A single tyrosine on one of the target's helices meets both chains of the starting antibody. The target is an anti-sigma factor antagonist from Paenibacillus, and the binder is an Fv, a pair of variable domains.

Target sequence: MNPFSIKDVREAGSALIVELQGSLTMEAEQPLLNLRDWKRGLGGSSRTLVFDFRLVSSFSSSGIRVLTRIVRWGADGGYQSFAHGLTEQYQRLFRMLGLTTYLMIYPDEYSILQRLEA

Starting design: VH: EVQLVESGGDLVKPGGSLKLSCAASGFDFSKKGMSWVRQTPDKRLEWVATIFSSTGTKYYPDTVKGRFTISRDNAKNTLYLQMSSLKSEDTAMYYCTRPVLQLSDGRKIVDYWGQGTSVTVSS VL: NIMMTQSPSSLAVSAGEKVTMNCKSSQSLFFYAEEKDALAWYQQKPGQSPKLLIYWASTRASGVPDRFTGSGSGTDFTLTISSVQTEDLAVYYCHQRLSGPSHTFGGGTKLEIK

Folding the sequences together gives this model.
Amino acid sequence: MNPFSIKDVREAGSALIVELQGSLTMEAEQPLLNLRDWKRGLGGSSRTLVFDFRLVSSFSSSGIRVLTRIVRWGADGGYQSFAHGLTEQYQRLFRMLGLTTYLMIYPDEYSILQRLEA
Amino acid sequence: EVQLVESGGDLVKPGGSLKLSCAASGFDFSKKGMSWVRQTPDKRLEWVATIFSSTGTKYYPDTVKGRFTISRDNAKNTLYLQMSSLKSEDTAMYYCTRPVLQLSDGRKIVDYWGQGTSVTVSS
Amino acid sequence: NIMMTQSPSSLAVSAGEKVTMNCKSSQSLFFYAEEKDALAWYQQKPGQSPKLLIYWASTRASGVPDRFTGSGSGTDFTLTISSVQTEDLAVYYCHQRLSGPSHTFGGGTKLEIK
Repeated sequence: MNPFSIKDVREAGSALIVELQGSLTMEAEQPLLNLRDWKRGLGGSSRTLVFDFRLVSSFSSSGIRVLTRIVRWGADGGYQSFAHGLTEQYQRLFRMLGLTTYLMIYPDEYSILQRLEA
Repeated sequence: EVQLVESGGDLVKPGGSLKLSCAASGFDFSKKGMSWVRQTPDKRLEWVATIFSSTGTKYYPDTVKGRFTISRDNAKNTLYLQMSSLKSEDTAMYYCTRPVLQLSDGRKIVDYWGQGTSVTVSS
Repeated sequence: NIMMTQSPSSLAVSAGEKVTMNCKSSQSLFFYAEEKDALAWYQQKPGQSPKLLIYWASTRASGVPDRFTGSGSGTDFTLTISSVQTEDLAVYYCHQRLSGPSHTFGGGTKLEIK
């Protein structure tokens, strides 16, 4: 297993893009929760959160719970959430767990940006 | 009425440069991503470049990366394609497009294409 | 890149006949967020730019006649024209819209009317 890290954080128009790396386990909770005051929004004028999971190797139940908290706070009125870089197996898992109610899974960043400019 | 009108196509020699323009009207150009697609003499269609409006992010296939630059001037509602180090395989009709994917939320997206501008790269 | 293969490369039929043309992708075009296949069909009449006919594999674009039907899923897709009209003379392209930015086109099927 690779240790978790936040590889990059960048703004692209109204989107905050968060590139993640390694295994999303319990160790991901504090770095993710400290990245933003999620309950108050994304900062600045950002209205869209994008998780880039291309370099994420696995998700534990605690990693999924942290993600769920963040995307649910967004849905409650702060921002909409997207993800890409998931394998087919994890896309099915996230759907089965109901996470896709709050997190729209797209095939790549290009598709997400195209959606936002639709 | 949405209109996309390309211009600047010409005959150029290999290694040369050319700048294409696309005048856009009938929609809020400043808020829409735009693309170039070319059609080679054998009628094959090939995506060439995309620029997003809010991010300014640019994308290219490997066949043109480093040689072509897509840009936009939102004040003039104009899309550009700067081409350099042109090769004979760049000979094509170049179309300005606004390609869009219809979303599950019911927003309809209309796919618009210009009439094209012809580029010939020949000795 | 997702490779798109069309067959046949050309065909000729009489007006009123049914035609079928095929498109195959090198990998599944299923788009999980939309629960649809990200496959489009374009029509290009002589001297014109391409025009969108079908998106999401089977949904007709605005103004497209009912005789045009898209079907298939995964990697295998079909465009059917139930009763060909003389104005249907064109090259037809399939186009994958799943994996960007390299949204690839098939090589085209040329339809001629006898």

That tyrosine is Y110, and its helix continues through L113, Q114 and R115 to E117. Numbering runs sequentially along each chain, with no antibody scheme. Binder residues are marked heavy-chain or light-chain, and unmarked ones are the target's. Every structure and outcome here is computed, not measured. Each round alters the incumbent, the best design so far.

## Round 1

What happens when heavy-chain Y59V in CDR-H2 joins heavy-chain V100I in CDR-H3? Predicted affinity is far lower, and the starting design stays. Heavy-chain Y59 hydrogen-bonds to E109 and lies against Y110, while heavy-chain V100 only grazes Q114. The variant cannot be placed reliably on the target, so its contacts are unknown. Losing the tyrosine's ring and hydroxyl is a plausible cause, but the two changes cannot be separated.

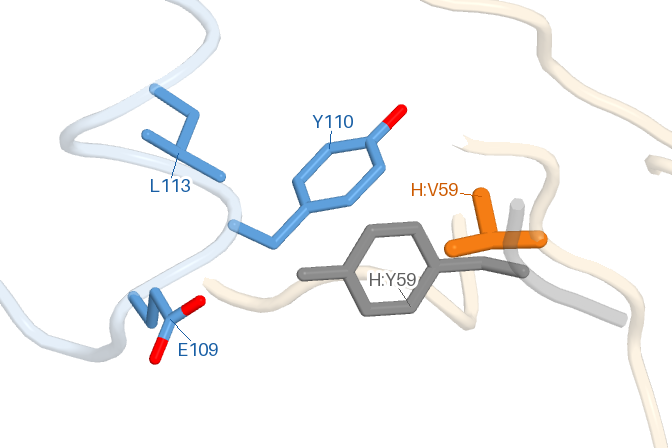
Heavy-chain Y59V near E109, Y110 and L113, with the old side chain gray, the new one orange and target residues blue. Only one of the repeated predictions is pictured each time, with dashes for its possible hydrogen bonds; the text counts only contacts that most of the models share.

## Round 2

What does one added hydroxyl, heavy-chain F52Y, do in CDR-H2? The variant is a far poorer predicted binder and is dropped. The phenylalanine nestles among Y110, L113, Q114 and E117, and with tyrosine no dependable complex emerges. Such a snug spot may have no room or bonding partner for a polar tip.

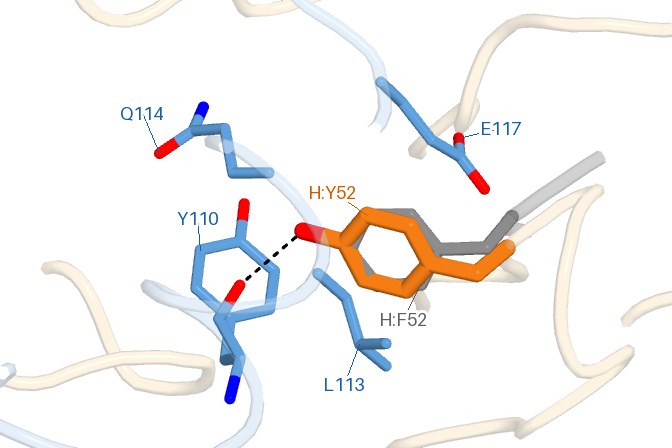
Heavy-chain F52Y with Y110, L113, Q114 and E117.

## Round 3

How does heavy-chain S54N fare in the same loop? It scores about level with the incumbent, which remains. Serine hydrogen-bonds to E117 through both backbone and side chain. Asparagine keeps the backbone bond and simply rests against the glutamate, suggesting that the side-chain bond is replaceable.

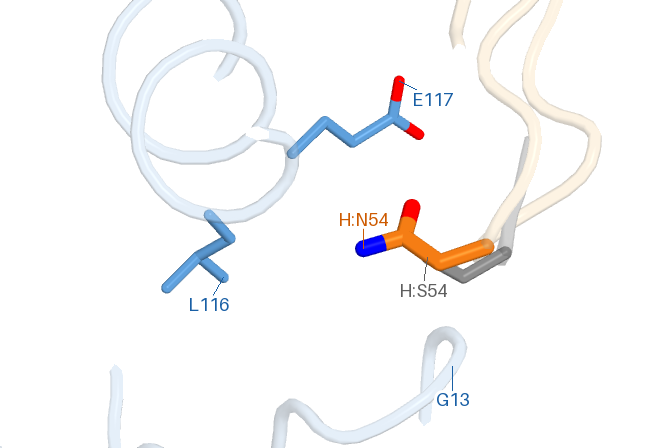
Heavy-chain S54N with G13, L116 and E117.

## Round 4

And what of its neighbour, with heavy-chain S53D? Predicted binding is essentially unchanged, and the change is not kept. Again the side-chain bond to E117 goes while the backbone bond survives. An acid near a glutamate might be expected to repel it, yet no net cost appears. The loop seems to hold E117 mainly through its backbone.

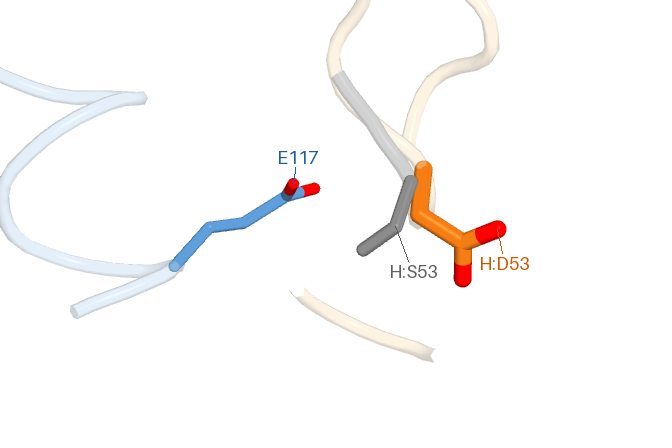
Heavy-chain S53D beside E117.

## Round 5

What follows from light-chain L98H in CDR-L3? It is predicted to improve binding and becomes the incumbent. Leucine and histidine both sit against P107, in the loop leading into the Y110 helix, and a flat ring may suit proline's ring better. Elsewhere, heavy-chain K32 gains a hydrogen bond to the backbone of A118, while heavy-chain S53 loses its side-chain bond to E117 and heavy-chain Y59 its bond to E109. These mixed shifts offer no clear explanation.

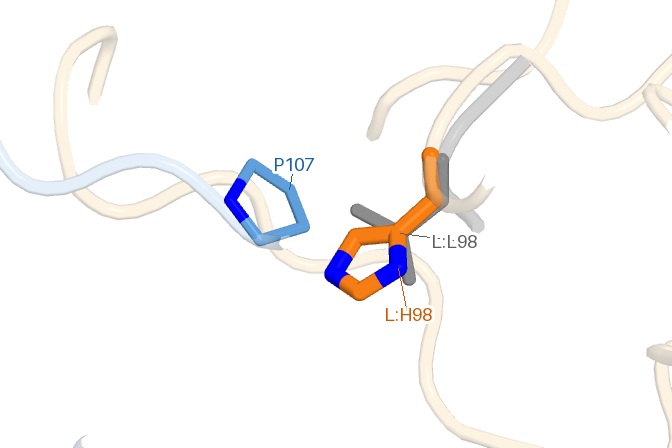
Light-chain L98H beside P107.

## Round 6

How do heavy-chain Y59G and heavy-chain P99V, in CDR-H2 and CDR-H3, do together? The pair is predicted to bind worse and is discarded. Glycine gives up the tyrosine's packing on Y110, while valine, like the proline, merely brushes Q114. Heavy-chain S53 regains its side-chain bond to E117, and heavy-chain K32 loses its bond to A118. As in round 1, the missing aromatic ring is a suspect, though replacing a proline could also disturb its loop.

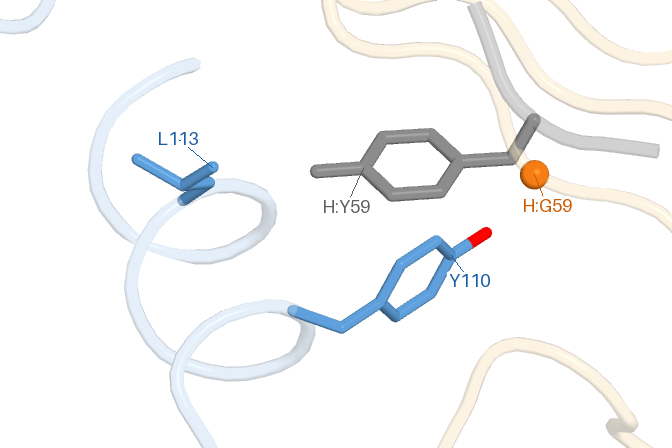
Heavy-chain Y59G with Y110 and L113.

## Round 7

What comes of heavy-chain S54L in CDR-H2 with light-chain E34D in CDR-L1? This design scores above the incumbent, and both changes carry forward. Leucine gives up serine's side-chain bond to E117, keeps the backbone bond, and reaches the nonpolar A15 and L113. The shorter aspartate hydrogen-bonds to Y106, where glutamate had no lasting contact. Heavy-chain Y59 also recovers its bond to E109, while light-chain P101 slips off Y110. Either change, or both, could supply the gain.

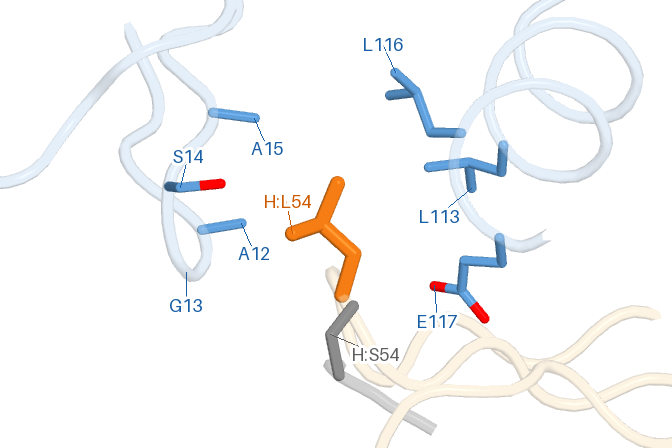
Heavy-chain S54L with G13, A15, L113 and E117 among the surrounding target residues.

## Round 8

What does light-chain H103P bring to CDR-L3? Predicted affinity is higher, and the proline stays. Both old and new residues lean on Y110, so the contacts do not explain the difference. Proline may stiffen the loop, or present a better nonpolar face to the tyrosine.

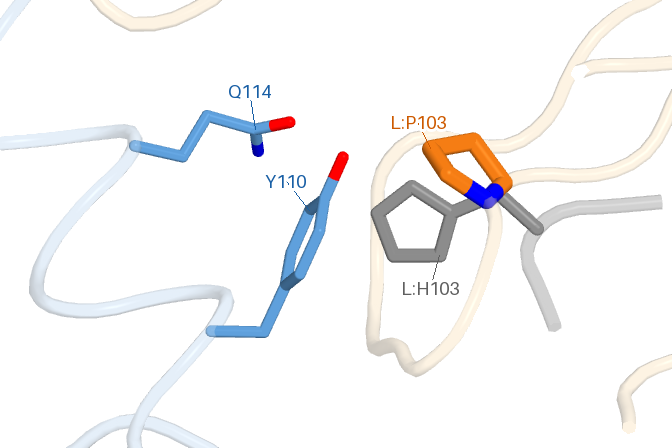
Light-chain H103P with Y110 and Q114.

## Round 9

What if two side chains shrink, with heavy-chain S53A in CDR-H2 and light-chain F31V in CDR-L1? The result is a better predicted binder and takes over as incumbent. Alanine preserves the backbone bond to E117, the only contact serine was still making. Valine stays against Y106 but gives up phenylalanine's contact with P107. Nearby, light-chain A33 forms a backbone-to-backbone hydrogen bond with I105, and heavy-chain L103 settles against R115. Less bulk may let CDR-L1 approach more closely, but neither change is tested alone.

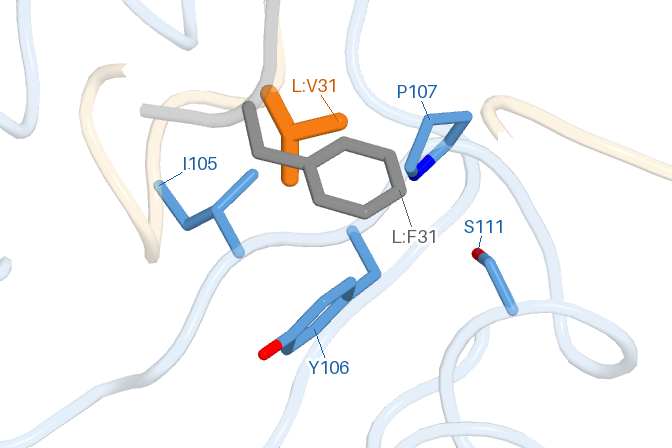
Light-chain F31V with I105, Y106, P107 and S111.

## Round 10

How does the isomer swap heavy-chain L103I play out in CDR-H3? Predicted affinity holds about steady, and leucine is retained. Leucine lies along R115, whereas isoleucine finds no consistent contact with the target. That packing apparently contributes little.

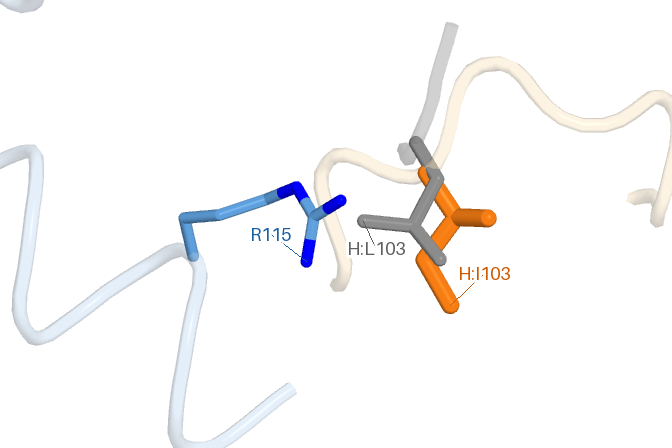
Heavy-chain L103I near R115.

## Round 11

What does a much larger side chain, heavy-chain L54W, do in CDR-H2? It scores about the same, so the incumbent stands. Leucine touches G13, A15 and L113. Tryptophan leaves L113 and spreads over G13, S14, A15, T48, L116 and E117, with the backbone bond to E117 intact. Heavy-chain T55, meanwhile, loses touch with A12. The wider footprint may just offset what it displaces.

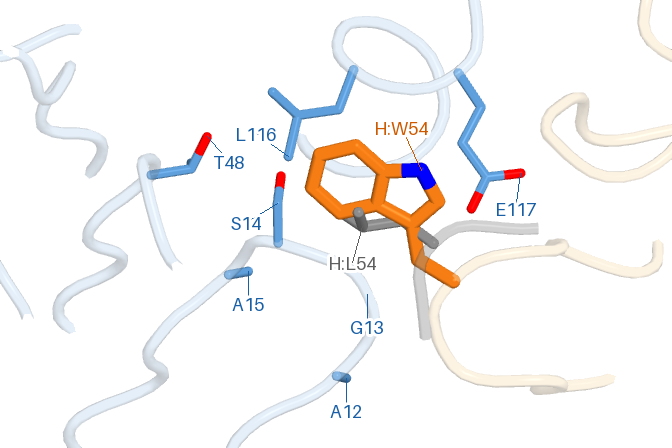
Heavy-chain L54W with A12, G13, S14, A15, T48, L116 and E117.

## Round 12

What is the effect of removing a charge from CDR-L3 with light-chain R97L? It is predicted to impair binding and is set aside. The arginine makes a backbone hydrogen bond with Q114, which leucine scarcely reaches. CDR-L1 shifts too: light-chain D34 gains packing on Y106 and a salt bridge to R115, but light-chain Y32 stops packing on E88 and light-chain A33 loses its bond to I105. The arginine may help position both loops, and a new salt bridge is no guarantee of a better prediction.

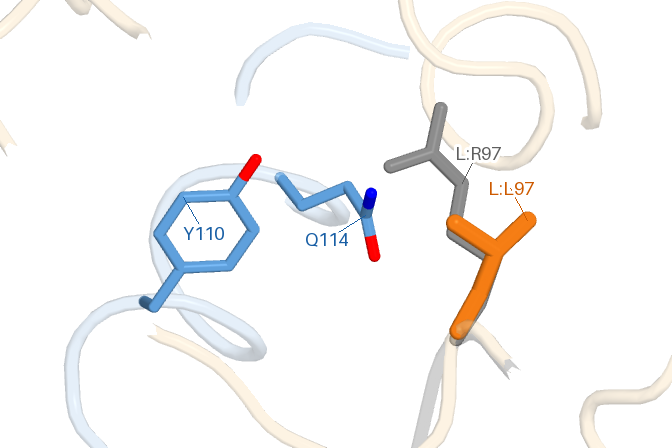
Light-chain R97L with Y110 and Q114.

## Round 13

Where do light-chain A38G in CDR-L1 and light-chain H98Y in CDR-L3 lead? The pair is a comparable predicted binder, and neither change is adopted. Light-chain position 38 has no stable target contact either way, and tyrosine meets P107 as histidine does. Heavy-chain L103 leaves R115, and light-chain R97 loses its bond to Q114. Another ring seems acceptable beside P107, although the two changes could mask each other.

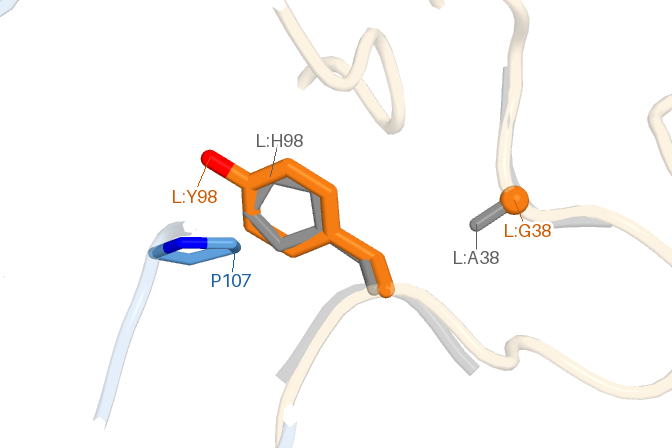
Light-chain H98Y and light-chain A38G, with the target's P107.

## Round 14

How does a flexible side chain fare at that CDR-L3 position, with light-chain H98M? It scores below the incumbent, and histidine stays. Methionine still touches P107, but light-chain Y32 no longer packs on E88. Leucine and methionine both trail histidine, while tyrosine keeps pace in its paired test. A preference for a flat ring would fit all of these results, though contact with P107 alone does not distinguish them.

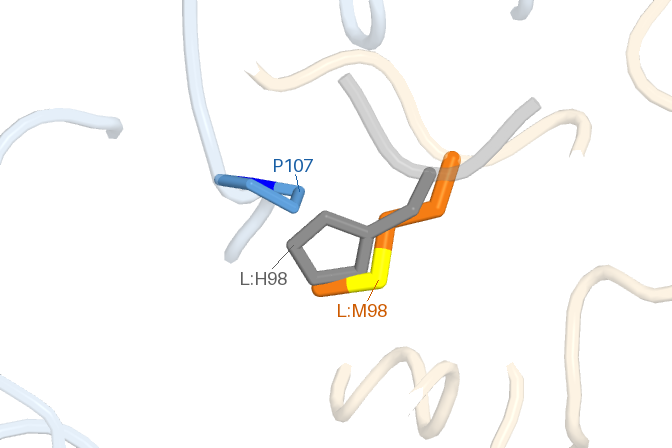
Light-chain H98M beside P107.

## What the target asks for

The best design is the one from round 9, which is predicted to bind far better than the start and has a confidently modelled interface. It carries heavy-chain S53A and S54L, and light-chain F31V, E34D, L98H and H103P.

Final design: VH: EVQLVESGGDLVKPGGSLKLSCAASGFDFSKKGMSWVRQTPDKRLEWVATIFALTGTKYYPDTVKGRFTISRDNAKNTLYLQMSSLKSEDTAMYYCTRPVLQLSDGRKIVDYWGQGTSVTVSS VL: NIMMTQSPSSLAVSAGEKVTMNCKSSQSLFVYADEKDALAWYQQKPGQSPKLLIYWASTRASGVPDRFTGSGSGTDFTLTISSVQTEDLAVYYCHQRHSGPSPTFGGGTKLEIK

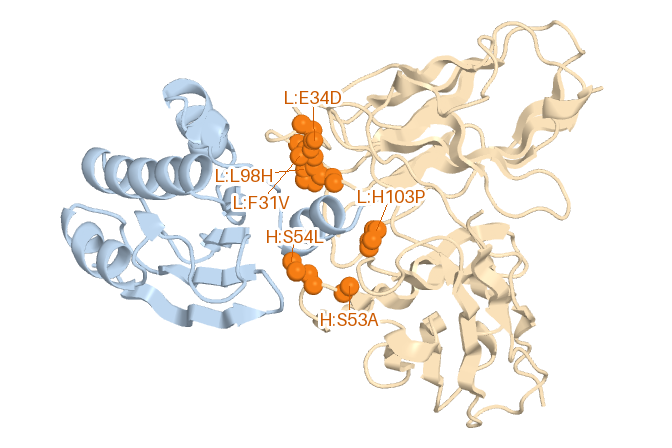
The final complex, with the target pale blue, the binder pale orange and side chains that differ from the start as orange spheres.

The predictions favor a close grip on the helix from Y110 to E117. Around Y110, that means phenylalanine at heavy-chain 52, proline at light-chain 103 and probably tyrosine at heavy-chain 59. E117 is held by backbone bonds from heavy-chain 33, 53 and 54, so the serine hydroxyls at the latter two appear dispensable. Leucine at heavy-chain 54 can then cover A15 and L113, with no predicted gain from tryptophan's extra bulk.

Along the preceding loop, the models favor a ring at light-chain 98 against P107, histidine being the best supported. Valine at light-chain 31 and aspartate at light-chain 34 fit beside Y106, though each arrives with a partner change. Arginine at light-chain 97 is favored near Q114. Light-chain Y32 and E35 extend the interface to the helix bearing E88 and R95, but are never varied.

The predictions argue against a hydroxyl on the ring at heavy-chain 52, leucine at light-chain 97, leucine or methionine at light-chain 98 and, less certainly, a small side chain at heavy-chain 59.